# Nanobody designs against the molybdopterin synthase sulfur carrier subunit

The target was the molybdopterin synthase sulfur carrier subunit from Bacillales, possibly one domain of it.

Target sequence: MNKILFFAHLRDEVGEESVQLEVAGKTVAEVKAIVAEQYKVAKLDTAMTAINEEFAPNEEVIQDGDVIALIPPVSGG

Starting nanobody, numbered sequentially: QVQLQESGGGLVQAGGSLRLSCAASGRTDSIYAMGWFRQAPGKEREFVATVRWSDGKTVYADFVKGRFTLSRDNAKNMVYLQMNSLKPEDTAVYYCGARKYPVPAYIPELYDYWGQGTQVTVSS

Here is the predicted structure of the unmutated complex.
């Protein structure tokens, strides 16, 4: 089981700050595709991804218990 | 939900020391980590230090280089930033921030709560 965190406009689009998904063994890219389909979120491919406080590439494989943050590009503070 | 209040800022001569405090109140059980950022006039808010609430792990910005020490008191919901060997370039408004989630610590947009800031002025 993995917690998926949403930031910025993604929170409004999903309607939640976080969700729980069974995605261990999937890549970051696959998780983005699953979230986009399940929650009808557009343009998730441009979001940055952090796993457990560290940015991770689309090829990184999710492990059980990982916390995944989806962070859209921000225009500054 | 969570309110943060900084204190301890002021005017100090170069080479001096200050201790900043940040008190958290409200739903403090939601805090994953707390930290400090600073902002000088005309500059963007800059990461200084963070401490993870569960185990006390600290991370510092490179410019700190042992001059600042971040500590916490979980029972009082406080963090403290001991700033030693202060330089004029440390002059800034220092902001206490708190985040609810394990996200990269150096990105201010990912913090959920902020204090109003406390001014630190280091004269040469």
């Amino acid at each position: 089981m993995n917690k998926i965190l949403f930031f910025a406009h993604l929170r409004d689009e999903v309607g939640e700050e976080s969700v729980q998904l069974e995605v261990a063994g999937k890549t970051v890219a696959e998780v983005k595709a699953i979230v986009a389909e399940q929650y009808k979120v557009a343009k998730l491919d441009t979001a940055m991804t952090a796993i457990n406080e560290e940015f991770a590439p689309n090829e990184e494989v999710i492990q059980d218990g990982d916390v995944i943050a989806l962070i859209p590009p921000v225009s500054g503070g | 939900q969570v309110q943060l209040q900084e204190s301890g800022g002021g005017l100090v001569q170069a080479g001096g020391s200050l201790r900043l405090s940040c008190a958290a109140s409200g739903r403090t059980d939601s805090i994953y980590a707390m930290g400090w950022f600073r902002q000088a006039p005309g500059k963007e808010r800059e990461f200084v230090a963070t401490v993870r609430w569960s185990d006390g792990k600290t991370v510092y910005a490179d410019f700190v280089k042992g001059r600042f020490t971040l500590s916490r008191d979980n029972a009082k919901n406080m963090v403290y930033l001991q700033m030693n060997s202060l330089k004029p370039e440390d002059t800034a408004v220092y902001y206490c921030g708190a985040r609810k989630y394990p996200v990269p610590a150096y990105i201010p947009e990912l913090y959920d709560y902020w204090g109003q800031g406390t001014q630190v002025t280091v004269s040469s």

No binder was made or tested; all structures and binding effects are predictions.

## 1. Y106→F/I107→L

Engineered into the starting design, the initial reference, Y106→F/I107→L preserved predicted binding. Both CDR3 positions still packed against target F55, suggesting that this contact needed neither the tyrosine hydroxyl nor isoleucine's particular branching. The reference stayed.

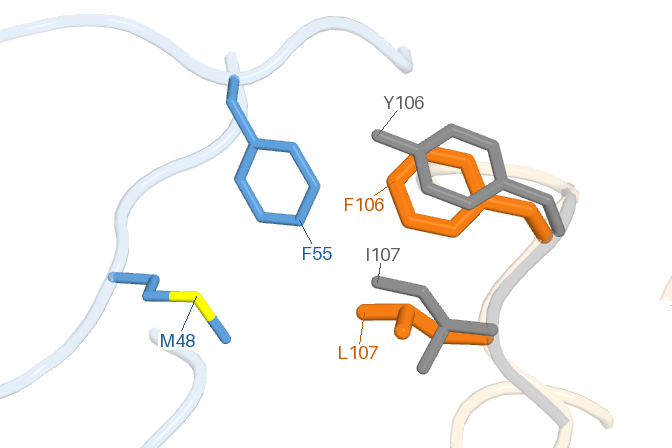
Y106→F/I107→L beside target M48 and F55, with old side chains gray, new ones orange and target residues blue. In every panel, a dashed line is a polar contact in that particular model; the discussion ignores those that don't recur across predictions.

## 2. D29→S/Y106→F/I107→L

D29→S/Y106→F/I107→L was best thought of as neutral for predicted binding. Adding the CDR1 swap to the previous pair changed little, consistent with neither aspartate nor serine at 29 steadily touching the target. Nothing was carried forward.

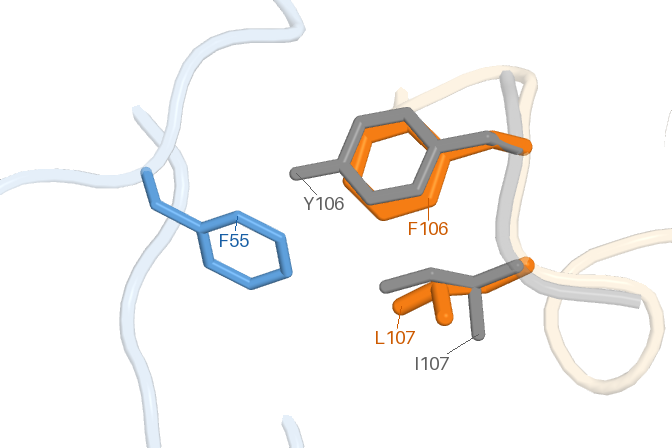
Y106→F/I107→L beside target F55.

## 3. Y101→M/I107→L

Against the reference, Y101→M/I107→L came out worse in predicted binding. In CDR3, M101 kept tyrosine's packing on target L5 but lost its hydrogen bond to target E17, and binder K100 lost its salt bridge to the same glutamate. L107 still met target F55, so releasing E17 was the likelier cost.

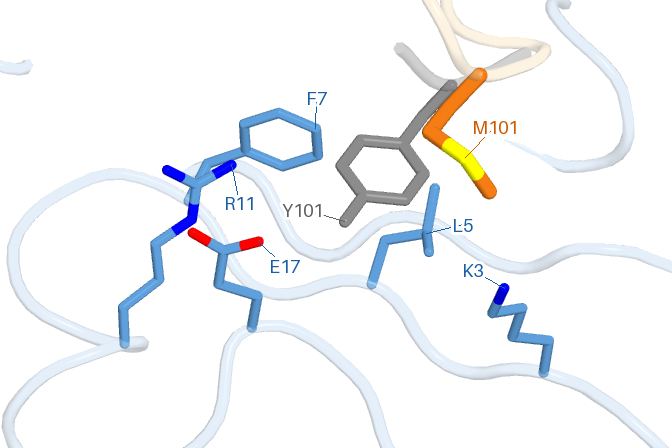
Y101→M among target K3, L5, F7, R11 and E17.

## 4. P104→R/D112→G

The binder bearing P104→R/D112→G was predicted to engage the target far less tightly than the reference, and could not be reliably placed. In CDR3, P104 had nestled against target A50, E53 and F55, while D112 had formed a salt bridge with target R11. Arginine may have been too bulky, and glycine offered no charge.

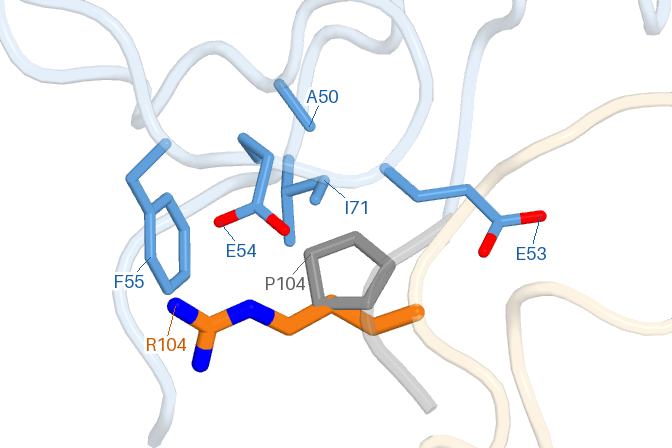
P104→R near target A50, E53, E54, F55 and I71.

## 5. V103→M/D112→W

The predicted effect of V103→M/D112→W on binding was strongly detrimental, leaving the pose uncertain. The candidate lengthened the CDR3 side chain resting on target F7 and again removed the acidic partner of target R11. Either swap could have been responsible.

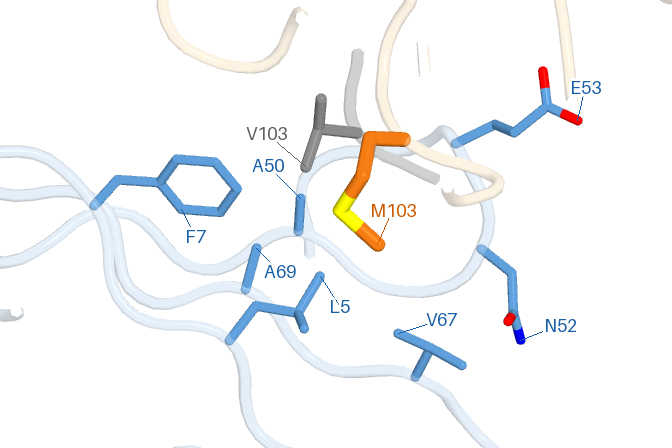
V103→M near target L5, F7, A50, N52, E53, V67 and A69.

## 6. R52→A/R99→S/P104→D

Introduced into the reference, R52→A/R99→S/P104→D greatly loosened predicted binding, and no dependable pose emerged. Binder R52 in CDR2 and R99 in CDR3 had both formed salt bridges with target E53. Removing them while putting an acid nearby at 104 plausibly turned attraction into repulsion.

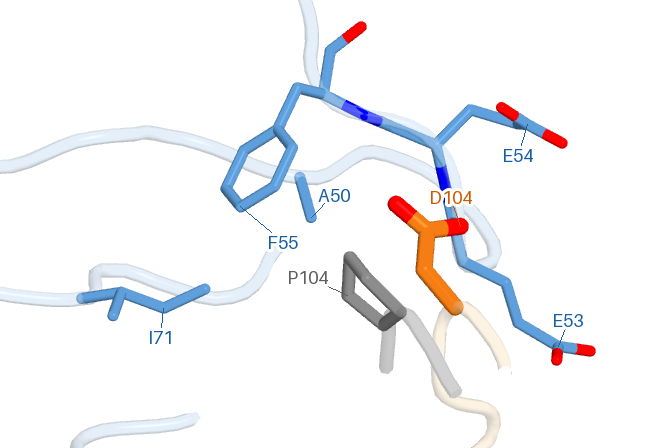
P104→D, overlaid on the reference pose, near target A50, E53, E54, F55 and I71.

## 7. P102→S/P104→A/Y106→K

P102→S/P104→A/Y106→K amounted to a large downgrade in predicted binding, with the binder's placement unresolved. P102 in CDR3 had packed on target E53 and V67 and made a backbone-to-backbone hydrogen bond with E53. Losing both prolines may have slackened the loop, while lysine removed the aromatic ring beside target F55.

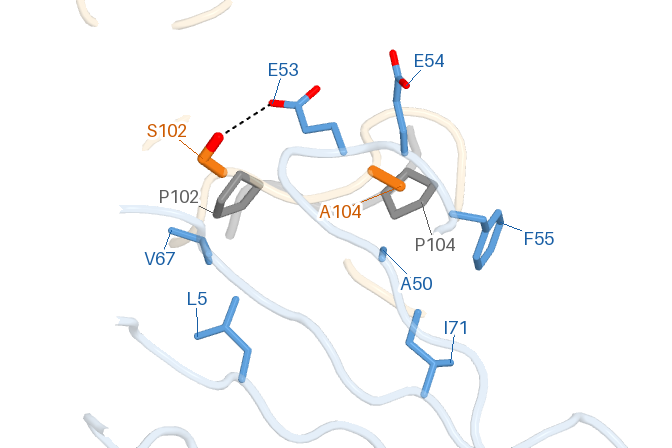
P102→S/P104→A near target L5, A50, E53, E54, F55, V67 and I71.

## 8. R52→L/V103→W

Compared with the reference, R52→L/V103→W fared far worse in predicted binding and gave no trustworthy pose. Leucine could not replace arginine's salt bridge to target E53, and tryptophan may have overfilled valine's space against target F7.

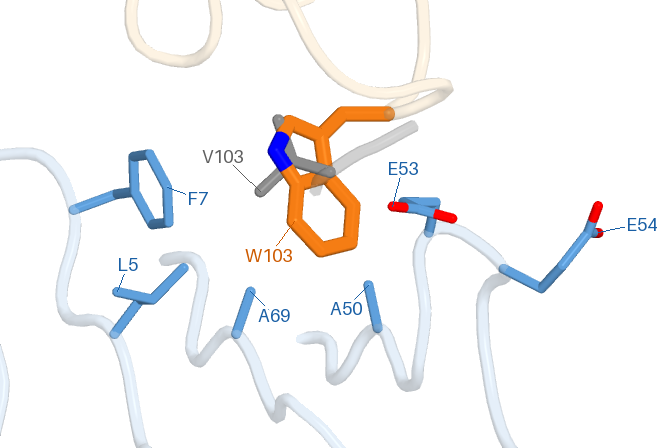
V103→W near target L5, F7, A50, E53, E54 and A69.

## 9. R52→S/L110→S/D112→T

The candidate carrying R52→S/L110→S/D112→T was expected to bind less tightly than the reference. The salt bridges from binder 52 to target E53 and from 112 to target R11 disappeared. In CDR3, S110 only grazed target F7 and I71, where leucine had packed. Binder I107 and E109 gained packing on I71, apparently too little to compensate.

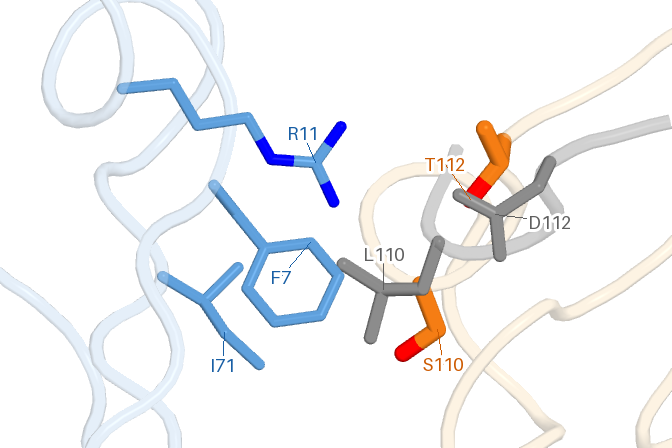
L110→S/D112→T beside target F7, R11 and I71.

## 10. A105→P/I107→L/E109→L

The effect of A105→P/I107→L/E109→L on predicted binding was favorable, and this candidate became the reference. L109 brushed target F7, I71 and V74, where glutamate had brushed only V74. L107 traded packing on target F55 for light contact with M48, F55 and I71. Binder P104 gained target E54, while Y106 left F55.

P105, like alanine, made no steady contact but may have stiffened CDR3, and leucine probably suited the nonpolar surface better than glutamate. No swap was tested alone.

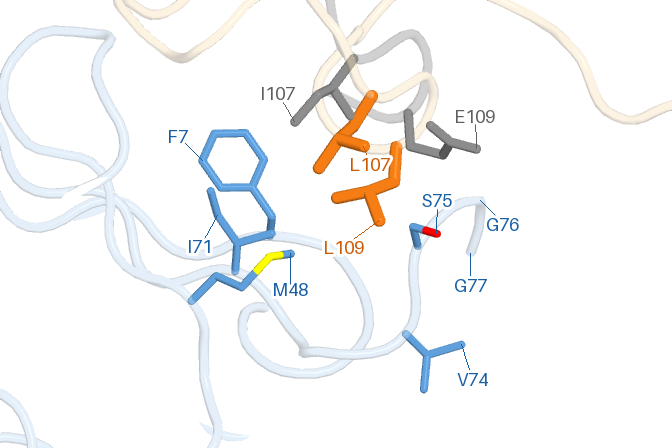
I107→L/E109→L near target F7, M48, I71, V74, S75, G76 and G77.

## 11. R52→H/K100→H/Y101→R

Built into the new reference, R52→H/K100→H/Y101→R sharply weakened predicted binding. H52 held target E53 by a hydrogen bond instead of a salt bridge, H100 let go of target E17, and binder P102 lost its backbone bond to E53. R101 kept packing on target L5 and F7 and bonded to the backbone of F6 and E17. Histidine, usually uncharged, was probably a poor stand-in for the basic residues.

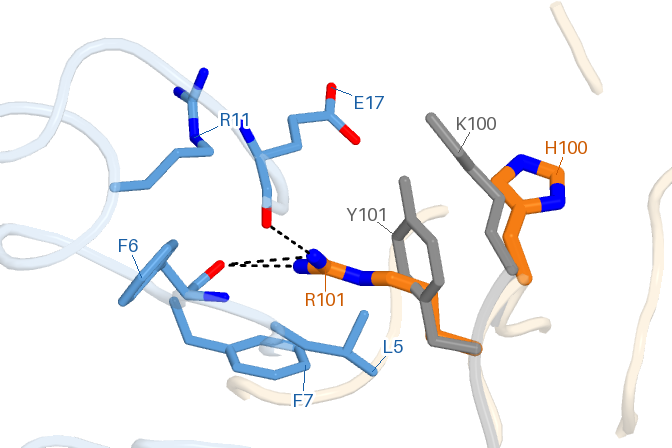
K100→H/Y101→R beside target L5, F6, F7, R11 and E17.

## 12. Y32→G/L107→I/L110→F

Y32→G/L107→I/L110→F counted as a major downgrade to predicted binding. Glycine in CDR1 gave up tyrosine's hydrogen bond and packing with target E53. I107 returned to packing on target F55, and F110 added F55 to its contacts with F7 and I71. Losing tyrosine may have outweighed that packing, or phenylalanine may have fitted poorly.

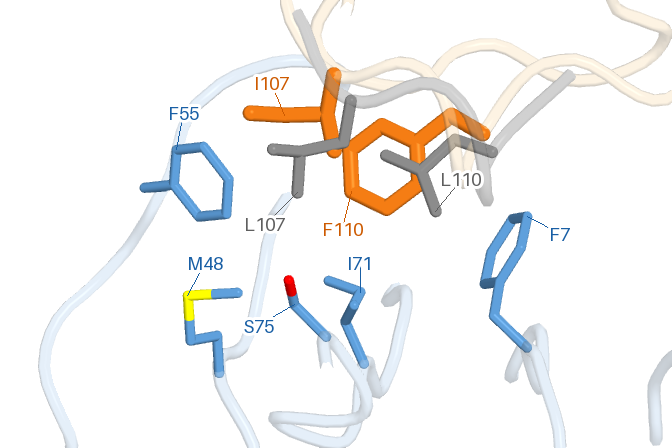
L107→I/L110→F beside target F7, M48, F55, I71 and S75.

## 13. P102→V/L107→F/L110→M

Set against the reference, P102→V/L107→F/L110→M was far worse in predicted binding. V102 packed on target N52 and E53, without proline's V67 contact or backbone bond. F107 packed on target F55, and M110 kept target F7 and I71. With so much packing retained, the contacts hardly explained the size of the drop; an altered loop shape was one possibility.

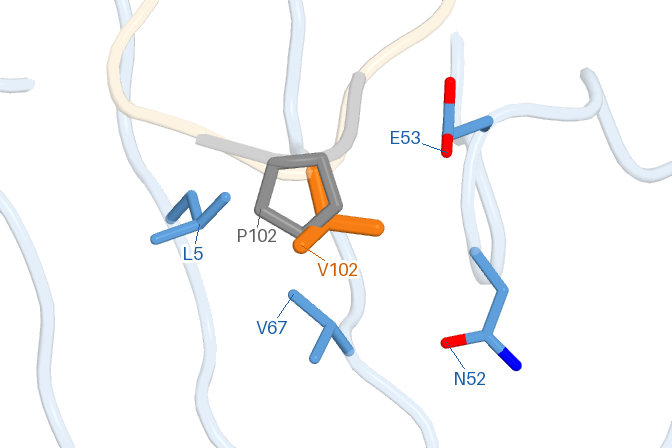
P102→V beside target L5, N52, E53 and V67.

## 14. Y101→N/P104→G/L107→T

The binder with Y101→N/P104→G/L107→T was modelled as binding far less tightly than the reference, with no settled pose. Smaller side chains replaced the tyrosine on target L5 and F7, the proline on A50 and F55, and the leucine near M48. CDR3 likely lost both nonpolar surface and rigidity.

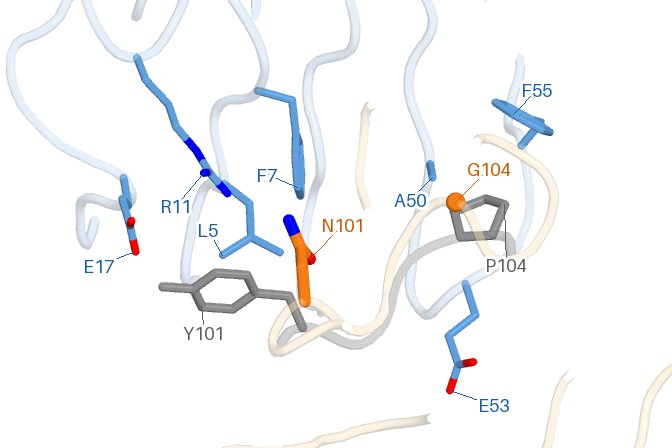
Y101→N/P104→G, overlaid on the reference pose, near target L5, F7, R11, E17, A50, E53 and F55.

## 15. K100→R/Y101→M

The computed effect of K100→R/Y101→M on binding was favorable, making this the new reference. R100 kept the salt bridge to target E17 despite lying near the like-charged target R11. M101 packed on target L5, F7 and E17, giving up tyrosine's hydrogen bond. Binder Y106 regained target F55, while P102 lost target V67 and its backbone bond to E53.

Unlike in candidate 3, methionine came with an intact salt bridge to E17. That may explain the different outcome, although the rest of the loop also differed.

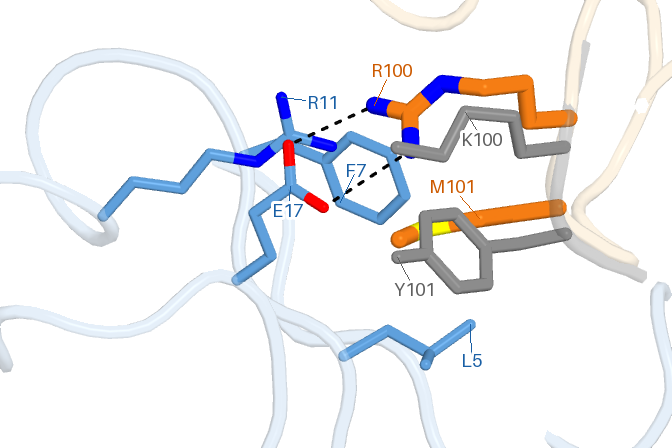
K100→R/Y101→M beside target L5, F7, R11 and E17.

## 16. Y32→T/Y106→R/L109→K

Added to that reference, Y32→T/Y106→R/L109→K greatly loosened predicted binding. T32 lost hold of target E53, and R106 lost target F55. K109 exchanged packing on target V74 for a hydrogen bond to the backbone of target P72, and binder L107 also left V74. The new bond apparently could not offset these losses.

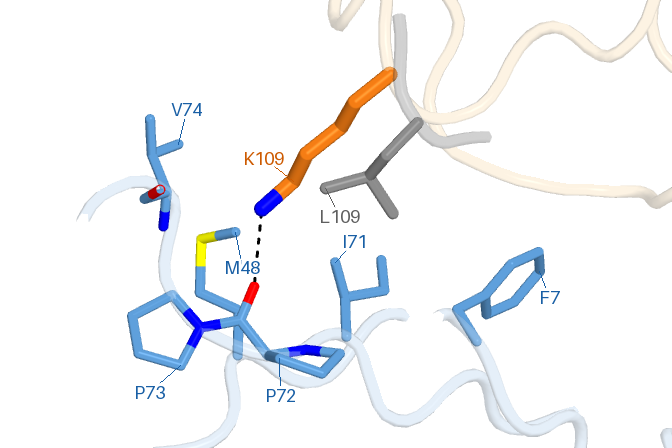
L109→K near target F7, M48, I71, P72, P73 and V74.

## 17. P102→I/V103→I

P102→I/V103→I represented a steep downgrade in predicted binding, and the pose became uncertain. Proline had packed on target L5 and E53, and valine on target F7. Both replacements were nonpolar, suggesting that size or backbone shape mattered here beyond hydrophobicity.

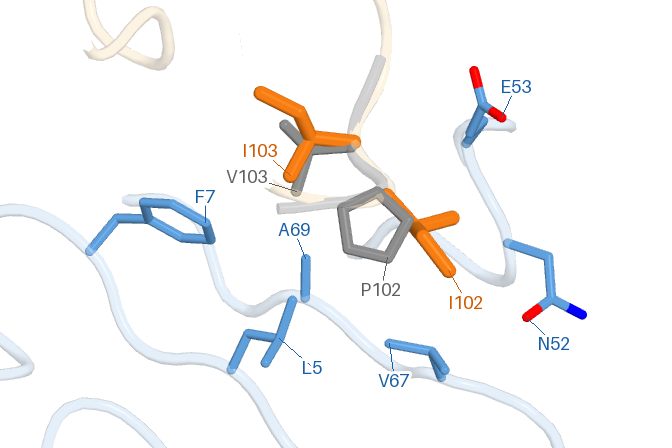
P102→I/V103→I near target L5, F7, N52, E53, V67 and A69.

## 18. R100→S/L107→E

Relative to the reference, R100→S/L107→E was far worse in predicted binding and lacked a reliable pose. Serine removed the positive partner of target E17, while glutamate put a charge where leucine had packed on target V74. Both were plausible costs.

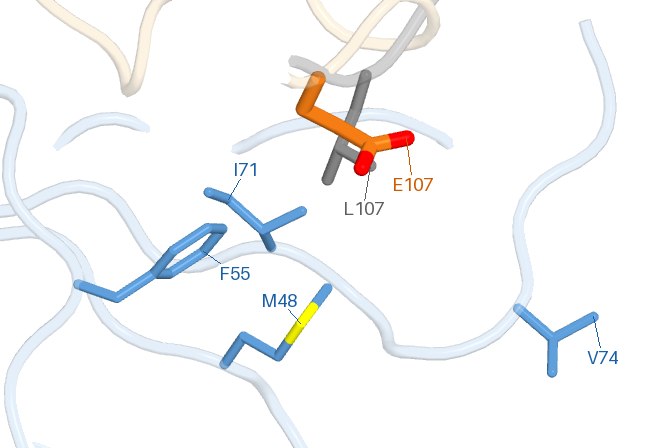
L107→E near target M48, F55, I71 and V74.

## 19. D29→S/L110→V

The binder bearing D29→S/L110→V was predicted to engage the target more tightly than the reference, and replaced it. Position 29 still made no steady contact. V110 kept target F7 but released I71, which binder V103 picked up. Since D29→S had looked neutral in candidate 2, repacking around the smaller valine was the likelier cause, though it was not isolated.

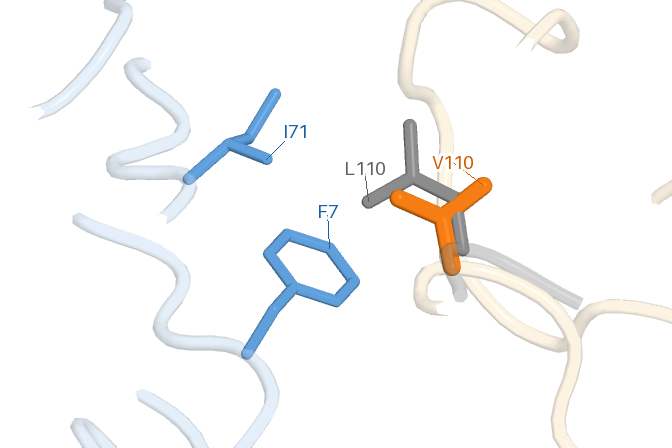
L110→V beside target F7 and I71.

## What the target wants

Candidate 19 was the best overall, with a confidently modelled interface and far better predicted binding than the start. It carried D29→S/K100→R/Y101→M/A105→P/I107→L/E109→L/L110→V.

Final sequence: QVQLQESGGGLVQAGGSLRLSCAASGRTSSIYAMGWFRQAPGKEREFVATVRWSDGKTVYADFVKGRFTLSRDNAKNMVYLQMNSLKPEDTAVYYCGARRMPVPPYLPLVYDYWGQGTQVTVSS

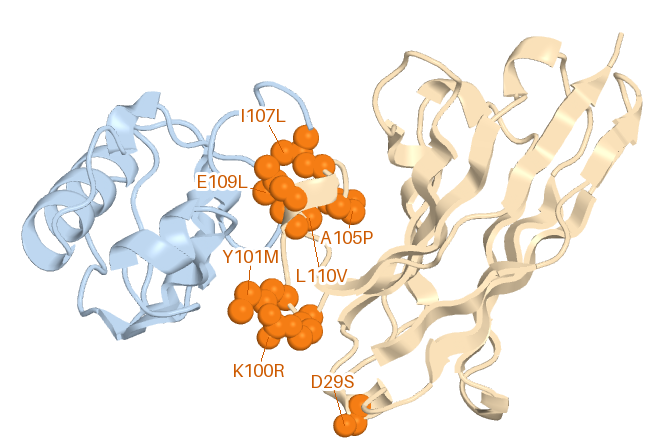
The final complex, with the target pale blue, the binder pale orange and side chains that differ from the start as orange spheres.

The predictions favored a largely nonpolar CDR3 covering the target's strands and neighboring loops. That meant methionine at binder 101 on target L5 and F7, compact valines at 103 and 110 on F7, and prolines at 102 and 104 beside L5 and A50. An aromatic ring at 106 suited target F55, and leucines at 107 and 109 suited the surface near target V74.

Around that packing, they favored complementary polar partners: binder Y32 and R52 for target E53, a basic residue at 100 for target E17, and D112 for target R11.

The predictions disfavored candidates that removed those partners, replaced P102 or P104, enlarged V103, or introduced charge at 106, 107 or 109. Because swaps came in groups, these remained patterns rather than established effects of single residues.